The starting design is an 89-residue minibinder whose three helices, together with the loop between the second and third, lie against an HTH hxlR-type domain-containing protein from Bacillales. Every structure and every effect on binding described here is predicted by computation, not measured.

Target sequence: MDLTKVGGANMIEQRECEMTQTIQLLSKRWTLFLLEQLQTGPQRFSKIGCQLSISGRLLSERLKELEAAGLVERMIYPETPVRIEYALTEKGRAFKPVLDEIRKWAEQWAKPEMERCREELKLHDCGQSGPDEA

Starting binder sequence: SRRERFLREIEEEFERGLRIAEEYARMSGGGDSEEVVDAALDAVPPQENFPAPIEESEEGEEEADRAFEEFQRRLRREIRRRLRRRRRQ

On binder helix 1, Tyr24 rests against target Ile84, while Ser28 touches target Pro81 and hydrogen-bonds to the backbone of target Val82. On helix 2, Asp42 forms a salt bridge with target Arg44, and Pro45 and Pro46 meet the rings of target Phe45 and Tyr86. The binder's loop reaches target Lys64 through Glu48. Binder Phe50, Glu61, Ala64, Asp65 and Phe68 gather around target Arg57. This design is the initial lead, and each mutant is made from, and compared with, the current lead.

The first mutant combines p.Asp42Glu, p.Pro45Ala and p.Glu62Arg, and is predicted to improve binding. Binder Glu42 keeps the salt bridge to target Arg44 and adds hydrogen bonds to the backbone of target Phe45 and Ser46 and to the Ser46 side chain, plausibly because its extra methylene carries the carboxylate farther. Binder Ala45 stays against target Phe45 and gains a backbone hydrogen bond to target Ser60. Nearby, binder Pro46 now touches Phe45 too, while binder Ala43 loses its backbone bond to target Arg74. Position 62, on helix 3, has no lasting target contact before or after. The credit cannot be divided, and all three mutations are carried forward.

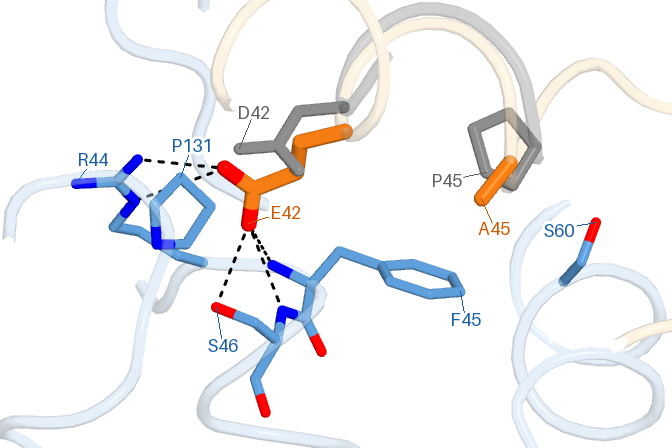
The mutations p.Asp42Glu and p.Pro45Ala near target Arg44, Phe45, Ser46 and Ser60, with old side chains in gray, new ones in orange and target residues in blue. The close-ups each come from a single predicted structure, whose polar contacts are dashed; the text counts only contacts that most of the models share.

A mutant carrying p.Glu42Lys, p.Pro46Lys and p.Phe68Asp is strongly disfavored by the calculation. It cannot be placed reliably on the target, so only the old contacts offer clues. Binder Lys42 would put a positive charge beside target Arg44, and Lys46 replaces a compact ring that lay against target Phe45 and Tyr86. Binder Asp68 removes the aromatic surface that covered target Gly56 and Arg57. Any of these could be responsible.

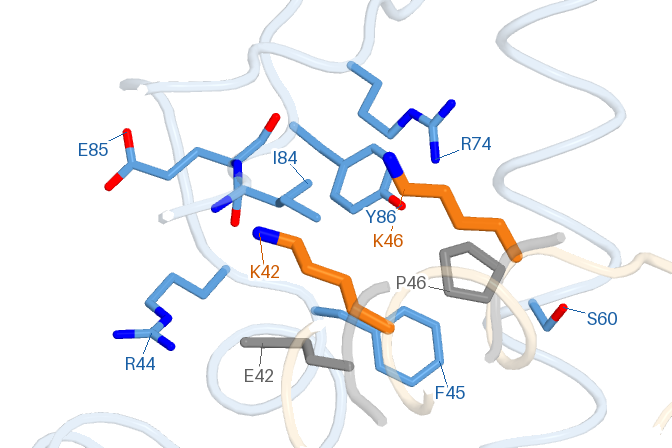
The mutations p.Glu42Lys and p.Pro46Lys, laid onto the lead's pose near target Arg44, Phe45 and Tyr86.

With p.Glu34Met and p.Glu42Gln, both on helix 2, the modelled interface deteriorates sharply. No dependable bound arrangement emerges. Binder Glu34 has no persistent target contact, which directs suspicion to position 42: glutamine matches glutamate in size but lacks the charge that attracts target Arg44 and strengthens hydrogen bonds. An indirect effect of Met34 remains possible.

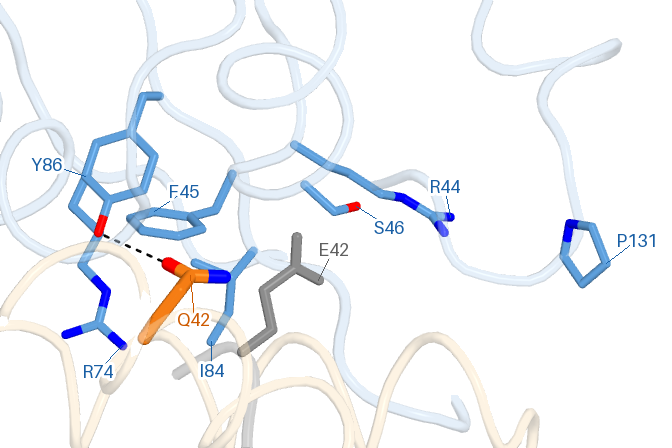
The mutation p.Glu42Gln, with target residues including Arg44, Phe45 and Ser46.

Together, p.Val36Ala, p.Pro53Ala and p.Ala64Glu are predicted to impair binding severely. In the current lead, Val36 on helix 2 only grazes target Pro81, and Pro53 in the loop only grazes target Arg57, whereas Ala64 sits directly against that arginine. A glutamate there might seem a natural partner, but there may be too little room for it. The mutant's placement is too uncertain to confirm this.

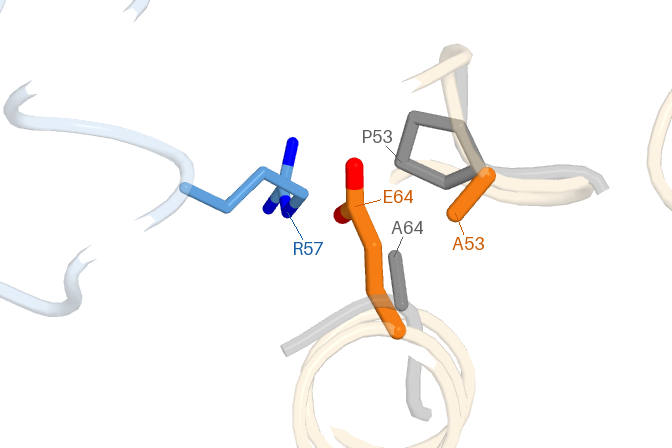
The mutations p.Ala64Glu and p.Pro53Ala, superimposed on the lead's pose beside target Arg57.

The combination of p.Ser28Met, p.Gln47Asn and p.Phe68Trp is heavily disfavored by the calculation. It has no trustworthy docked structure, and each mutation alters an existing contact. Methionine replaces the small serine beside target Pro81 and Val82, asparagine shortens a side chain that leaned on target Arg74, and tryptophan enlarges the ring over target Gly56 and Arg57. Crowding and lost reach are both plausible causes.

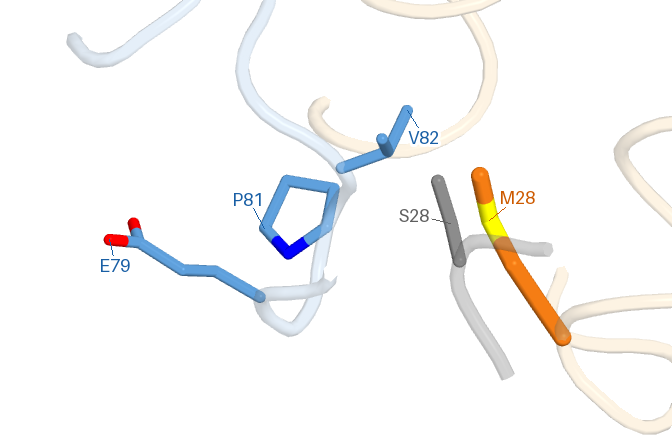
The mutation p.Ser28Met, laid onto the lead's pose near target Glu79, Pro81 and Val82.

When helix 3 receives p.Asp65Leu and p.Phe68Lys, the modelled interface deteriorates greatly. The binder's position is again unresolved. Leucine can supply neither the hydrogen bond from binder Asp65 to target Ser55 nor its salt bridge with target Arg57, and lysine brings a like charge toward that arginine. The pair probably spoils both the polar and the nonpolar surroundings of Arg57.

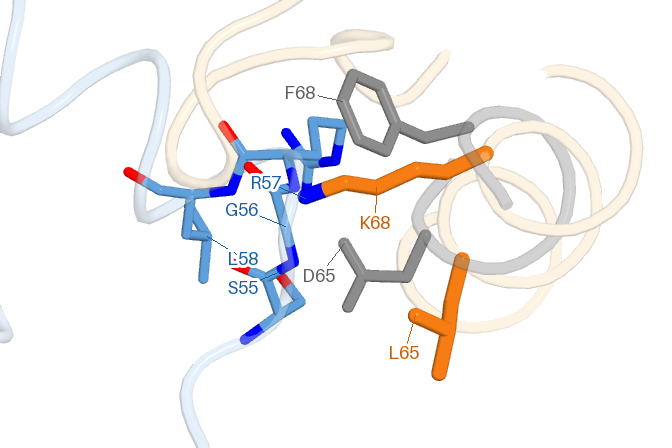
The mutations p.Asp65Leu and p.Phe68Lys, superimposed on the lead's pose with target Ser55, Gly56, Arg57 and Leu58.

The pair p.Ser28Gln and p.Asn49Glu is predicted to impair binding. Binder Gln28 preserves the hydrogen bond to the target Val82 backbone and touches both Pro81 and Val82. In the binder's loop, however, Asn49 hydrogen-bonded to target Lys64, and Glu49 scarcely reaches it despite the complementary charge. Binder Glu42 also loses its salt bridge to target Arg44. These losses may outweigh the added packing.

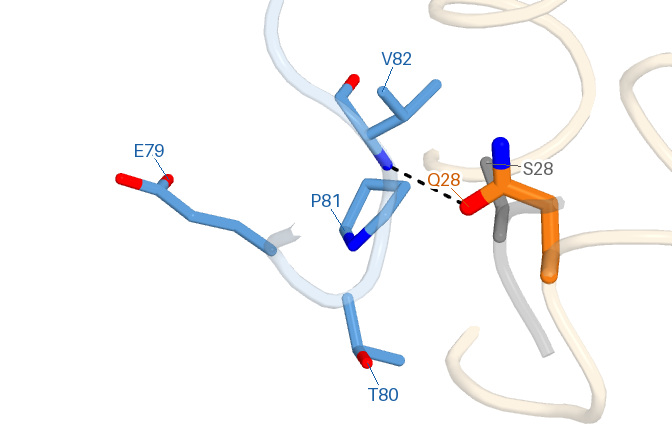
The mutation p.Ser28Gln beside target Glu79, Thr80, Pro81 and Val82.

The loop mutations p.Glu48Leu and p.Glu56Pro are favored by the calculation. Binder residue 48 works through its backbone, which bonded to target Lys64 and now bonds to target Ser60 as well. Residue 56 has no stable target contact in either form, although proline may restrict the loop's motion. A better-positioned backbone is a reasonable interpretation, and both mutations join the current lead.

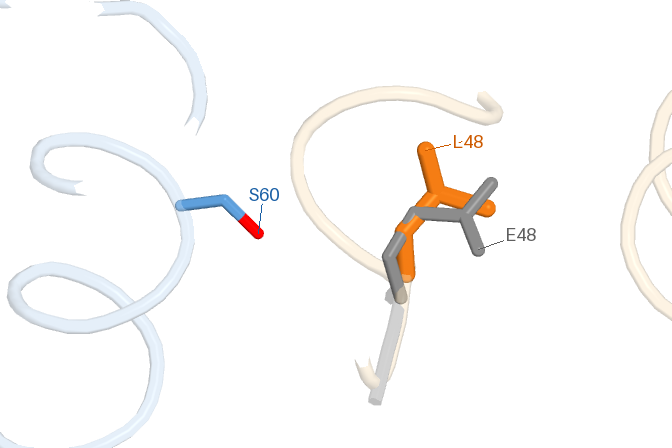
The mutation p.Glu48Leu beside target Ser60.

With p.Phe71Met and p.Gln72Leu on helix 3, the modelled interface improves. Neither position holds a target contact before or after, so the contacts do not explain the gain. A change in the binder's own packing is one possibility. This mutant becomes the current lead.

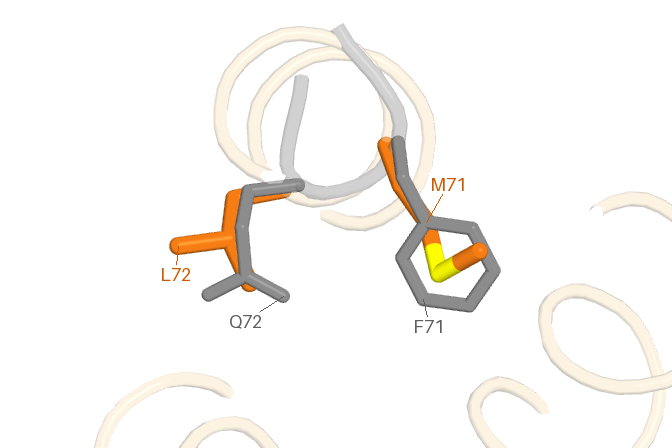
The mutations p.Phe71Met and p.Gln72Leu, with no target residue near enough to be drawn.

Introducing p.Asn49Asp and p.Ser57Thr into the loop leaves predicted binding about the same. Binder Asn49, by now only brushing target Lys64, gives way to an aspartate that forms a salt bridge with it. Binder residue 57 makes no sustained contact either way. The new ion pair may barely repay the cost of shedding water, and the current lead is retained.

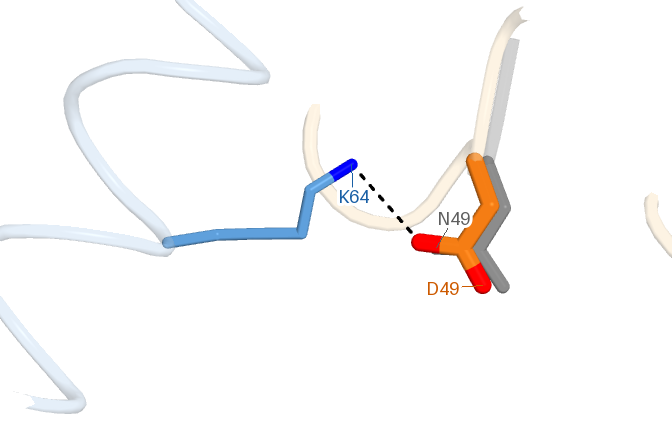
The mutation p.Asn49Asp beside target Lys64.

The mutant with p.Glu42Trp and p.Leu48Asn is disfavored by the calculation. Binder Trp42 lies against target Phe45 and Ser46 and extends to target Glu133 and Ala134, but it makes none of the glutamate's hydrogen bonds. Binder Asn48 retains the backbone bonds to target Ser60 and Lys64. The likelier explanation is therefore at position 42, where wider packing seems a poor substitute for polar bonding.

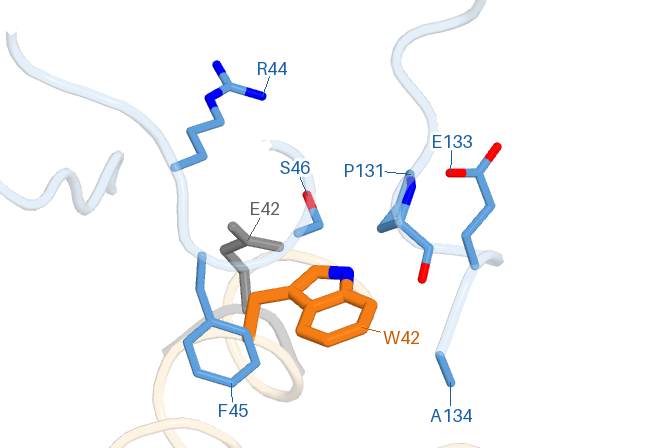
The mutation p.Glu42Trp, with target residues including Phe45, Ser46, Glu133 and Ala134.

Combining p.Glu42Met, p.Pro46Leu and p.Glu61Leu is predicted to impair binding greatly. No reliable complex results. The mutations remove the carboxylate that bonded to target Phe45 and Ser46, the proline that fitted against target Phe45 and Tyr86, and a salt-bridge partner of target Arg57. Nonpolar side chains presumably cannot replace those acids, though the separate costs are unknown.

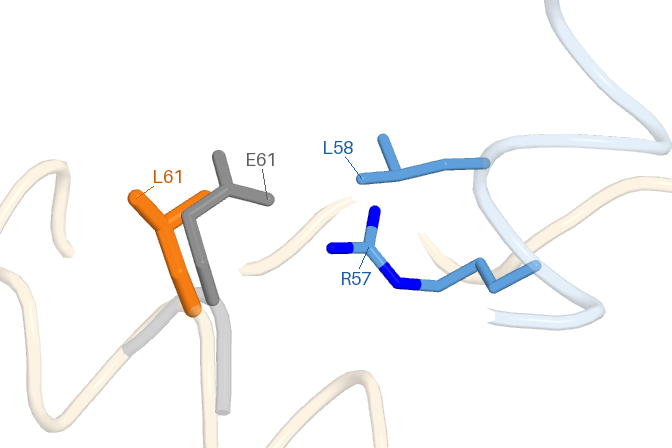
The mutation p.Glu61Leu, laid onto the lead's pose near target Arg57 and Leu58.

The pairing of p.Phe6Trp with p.Asn49Asp is neither favored nor disfavored by the calculation. Binder Asp49 again forms a salt bridge with target Lys64, position 6 on helix 1 stays out of regular contact, and binder Tyr24 loses its packing against target Val82. With a different companion mutation, the salt bridge still brings no evident benefit. Neither mutation is kept.

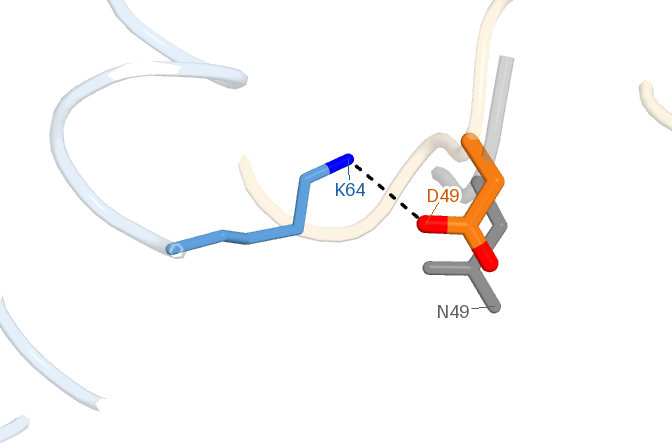
The mutation p.Asn49Asp in this mutant, shown with target Lys64.

On introducing p.Ser28Ile and p.Ala64Met, the modelled interface deteriorates sharply. Binder Ile28 touches target Pro81 and Val82 but has no hydroxyl to bond to the Val82 backbone, and binder Tyr24 loses contact with that valine. Binder Met64 rests against target Arg57, as alanine did. Every mutant with a larger residue at either position has fared worse, which suggests that both sites prefer small side chains, although neither is tested alone.

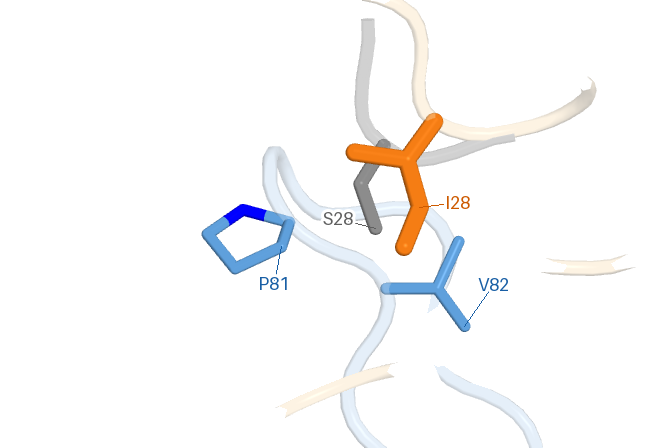
The mutation p.Ser28Ile beside target Pro81 and Val82.

The helix 2 mutations p.Ala39Tyr and p.Ala45Leu are predicted to impair binding. Binder Tyr39 keeps alanine's contact with target Pro81, reaches target Arg83 and hydrogen-bonds to target Arg44. Binder Leu45 stays on target Phe45 and makes a backbone bond to target Ser60, while binder Pro46 loses its own. Binder Tyr24 exchanges packing on target Ile84 for a bond to the Val82 backbone, and binder Glu42 loses its bond to the target Phe45 backbone. The added bulk appears to win contacts at its neighbors' expense.

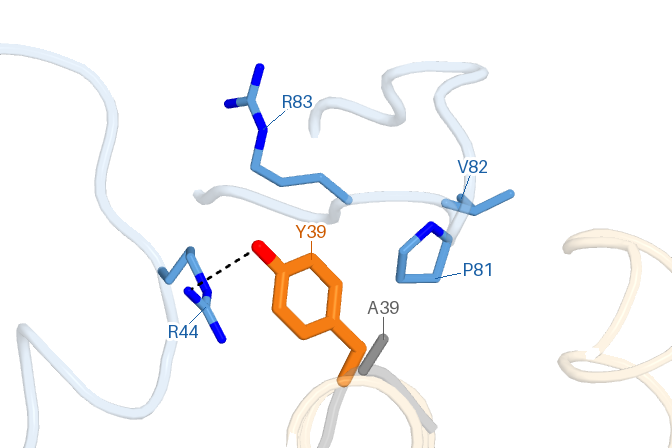
The mutation p.Ala39Tyr among target Arg44, Pro81, Val82 and Arg83.

With p.Glu42Asp and p.Leu48Val, predicted binding is essentially unchanged. Binder Asp42 retains only the hydrogen bond to the target Ser46 backbone, while binder Val48 preserves the backbone bonds to target Ser60 and Lys64. The shorter acid seems adequate here, which cautions against crediting the first mutant's gain to glutamate alone. The current lead stands.

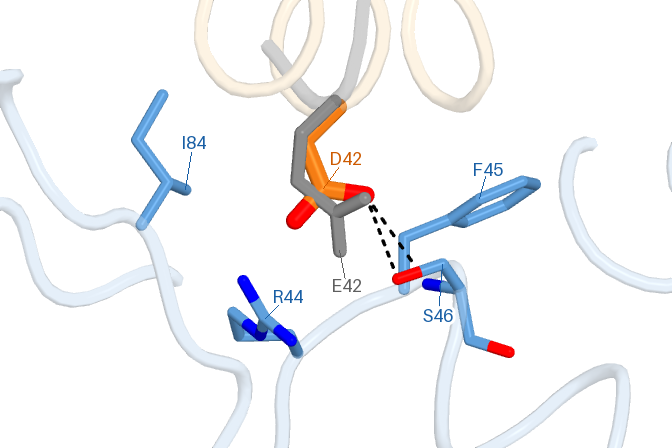
The mutation p.Glu42Asp near target Arg44, Phe45, Ser46 and Ile84.

A mutant bearing p.Glu35Ser and p.Glu42Thr is disfavored by the calculation. On helix 2, Ser35 settles against target Pro81, which Glu35 only skimmed. Binder Thr42, however, loses the hydrogen bonds to target Phae45 and Ser46 and hardly reaches Phae45, and binder Tyr24 loses contact with target Val82. The comparison with aspartate suggests that the carboxylate matters more than length.

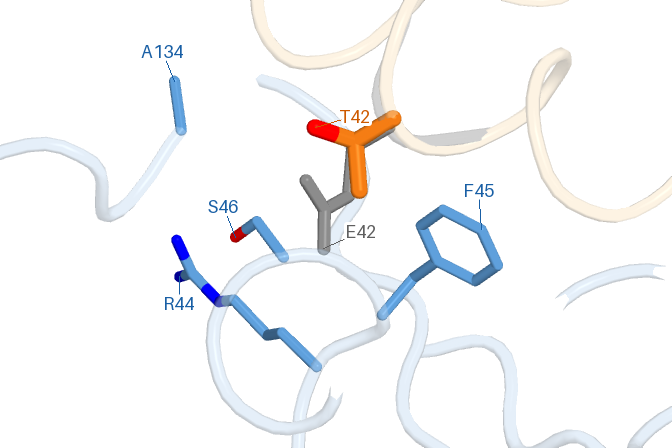
The mutation p.Glu42Thr near target Arg44, Phe45, Ser46 and Ala134.

The best design overall carries p.Asp42Glu, p.Pro45Ala, p.Glu48Leu, p.Glu56Pro, p.Glu62Arg, p.Phe71Met and p.Gln72Leu. The calculation strongly favors it over the starting design, and its interface is predicted with confidence.

Final binder sequence: SRRERFLREIEEEFERGLRIAEEYARMSGGGDSEEVVDAALEAVAPQLNFPAPIEPSEEGEREADRAFEEMLRRLRREIRRRLRRRRRQ

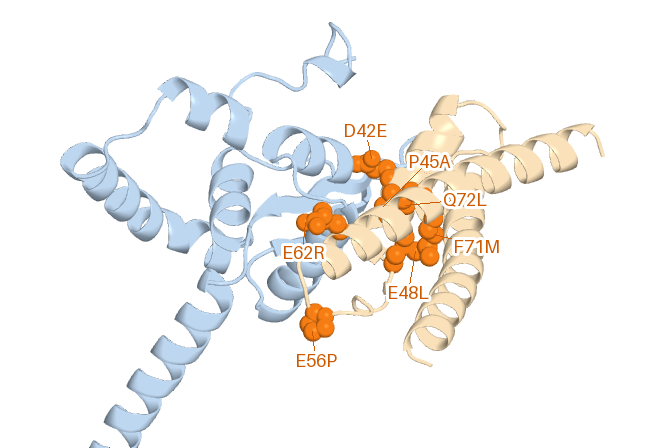
The whole final complex, with the target in pale blue, the binder in pale orange and the side chains that differ from the start as orange spheres.

Because the mutations come in groups, preferences at single positions remain inferences. The predictions favor an acid at binder position 42, facing target Phe45 and Ser46, with compact Ala45 and Pro46 against the aromatic patch of target Phe45 and Tyr86. Around target Arg57, they favor keeping the binder's acids at 61 and 65, a small residue at 64 and phenylalanine at 68. Binder Phe50 also lines this site and Tyr24 covers target Val82 and Ile84, though neither is varied. A small hydrogen-bonding serine at binder position 28 suits the target loop at Pro81 and Val82, while position 48 bonds through its backbone and accommodates leucine or valine. A salt bridge to target Lys64 offers no clear predicted gain. The changes to avoid, according to these predictions, are removing the acids at binder positions 42, 61 and 65, placing positive charge near target Arg44 or Arg57, and adding bulk at binder positions 28, 39, 45 and 64.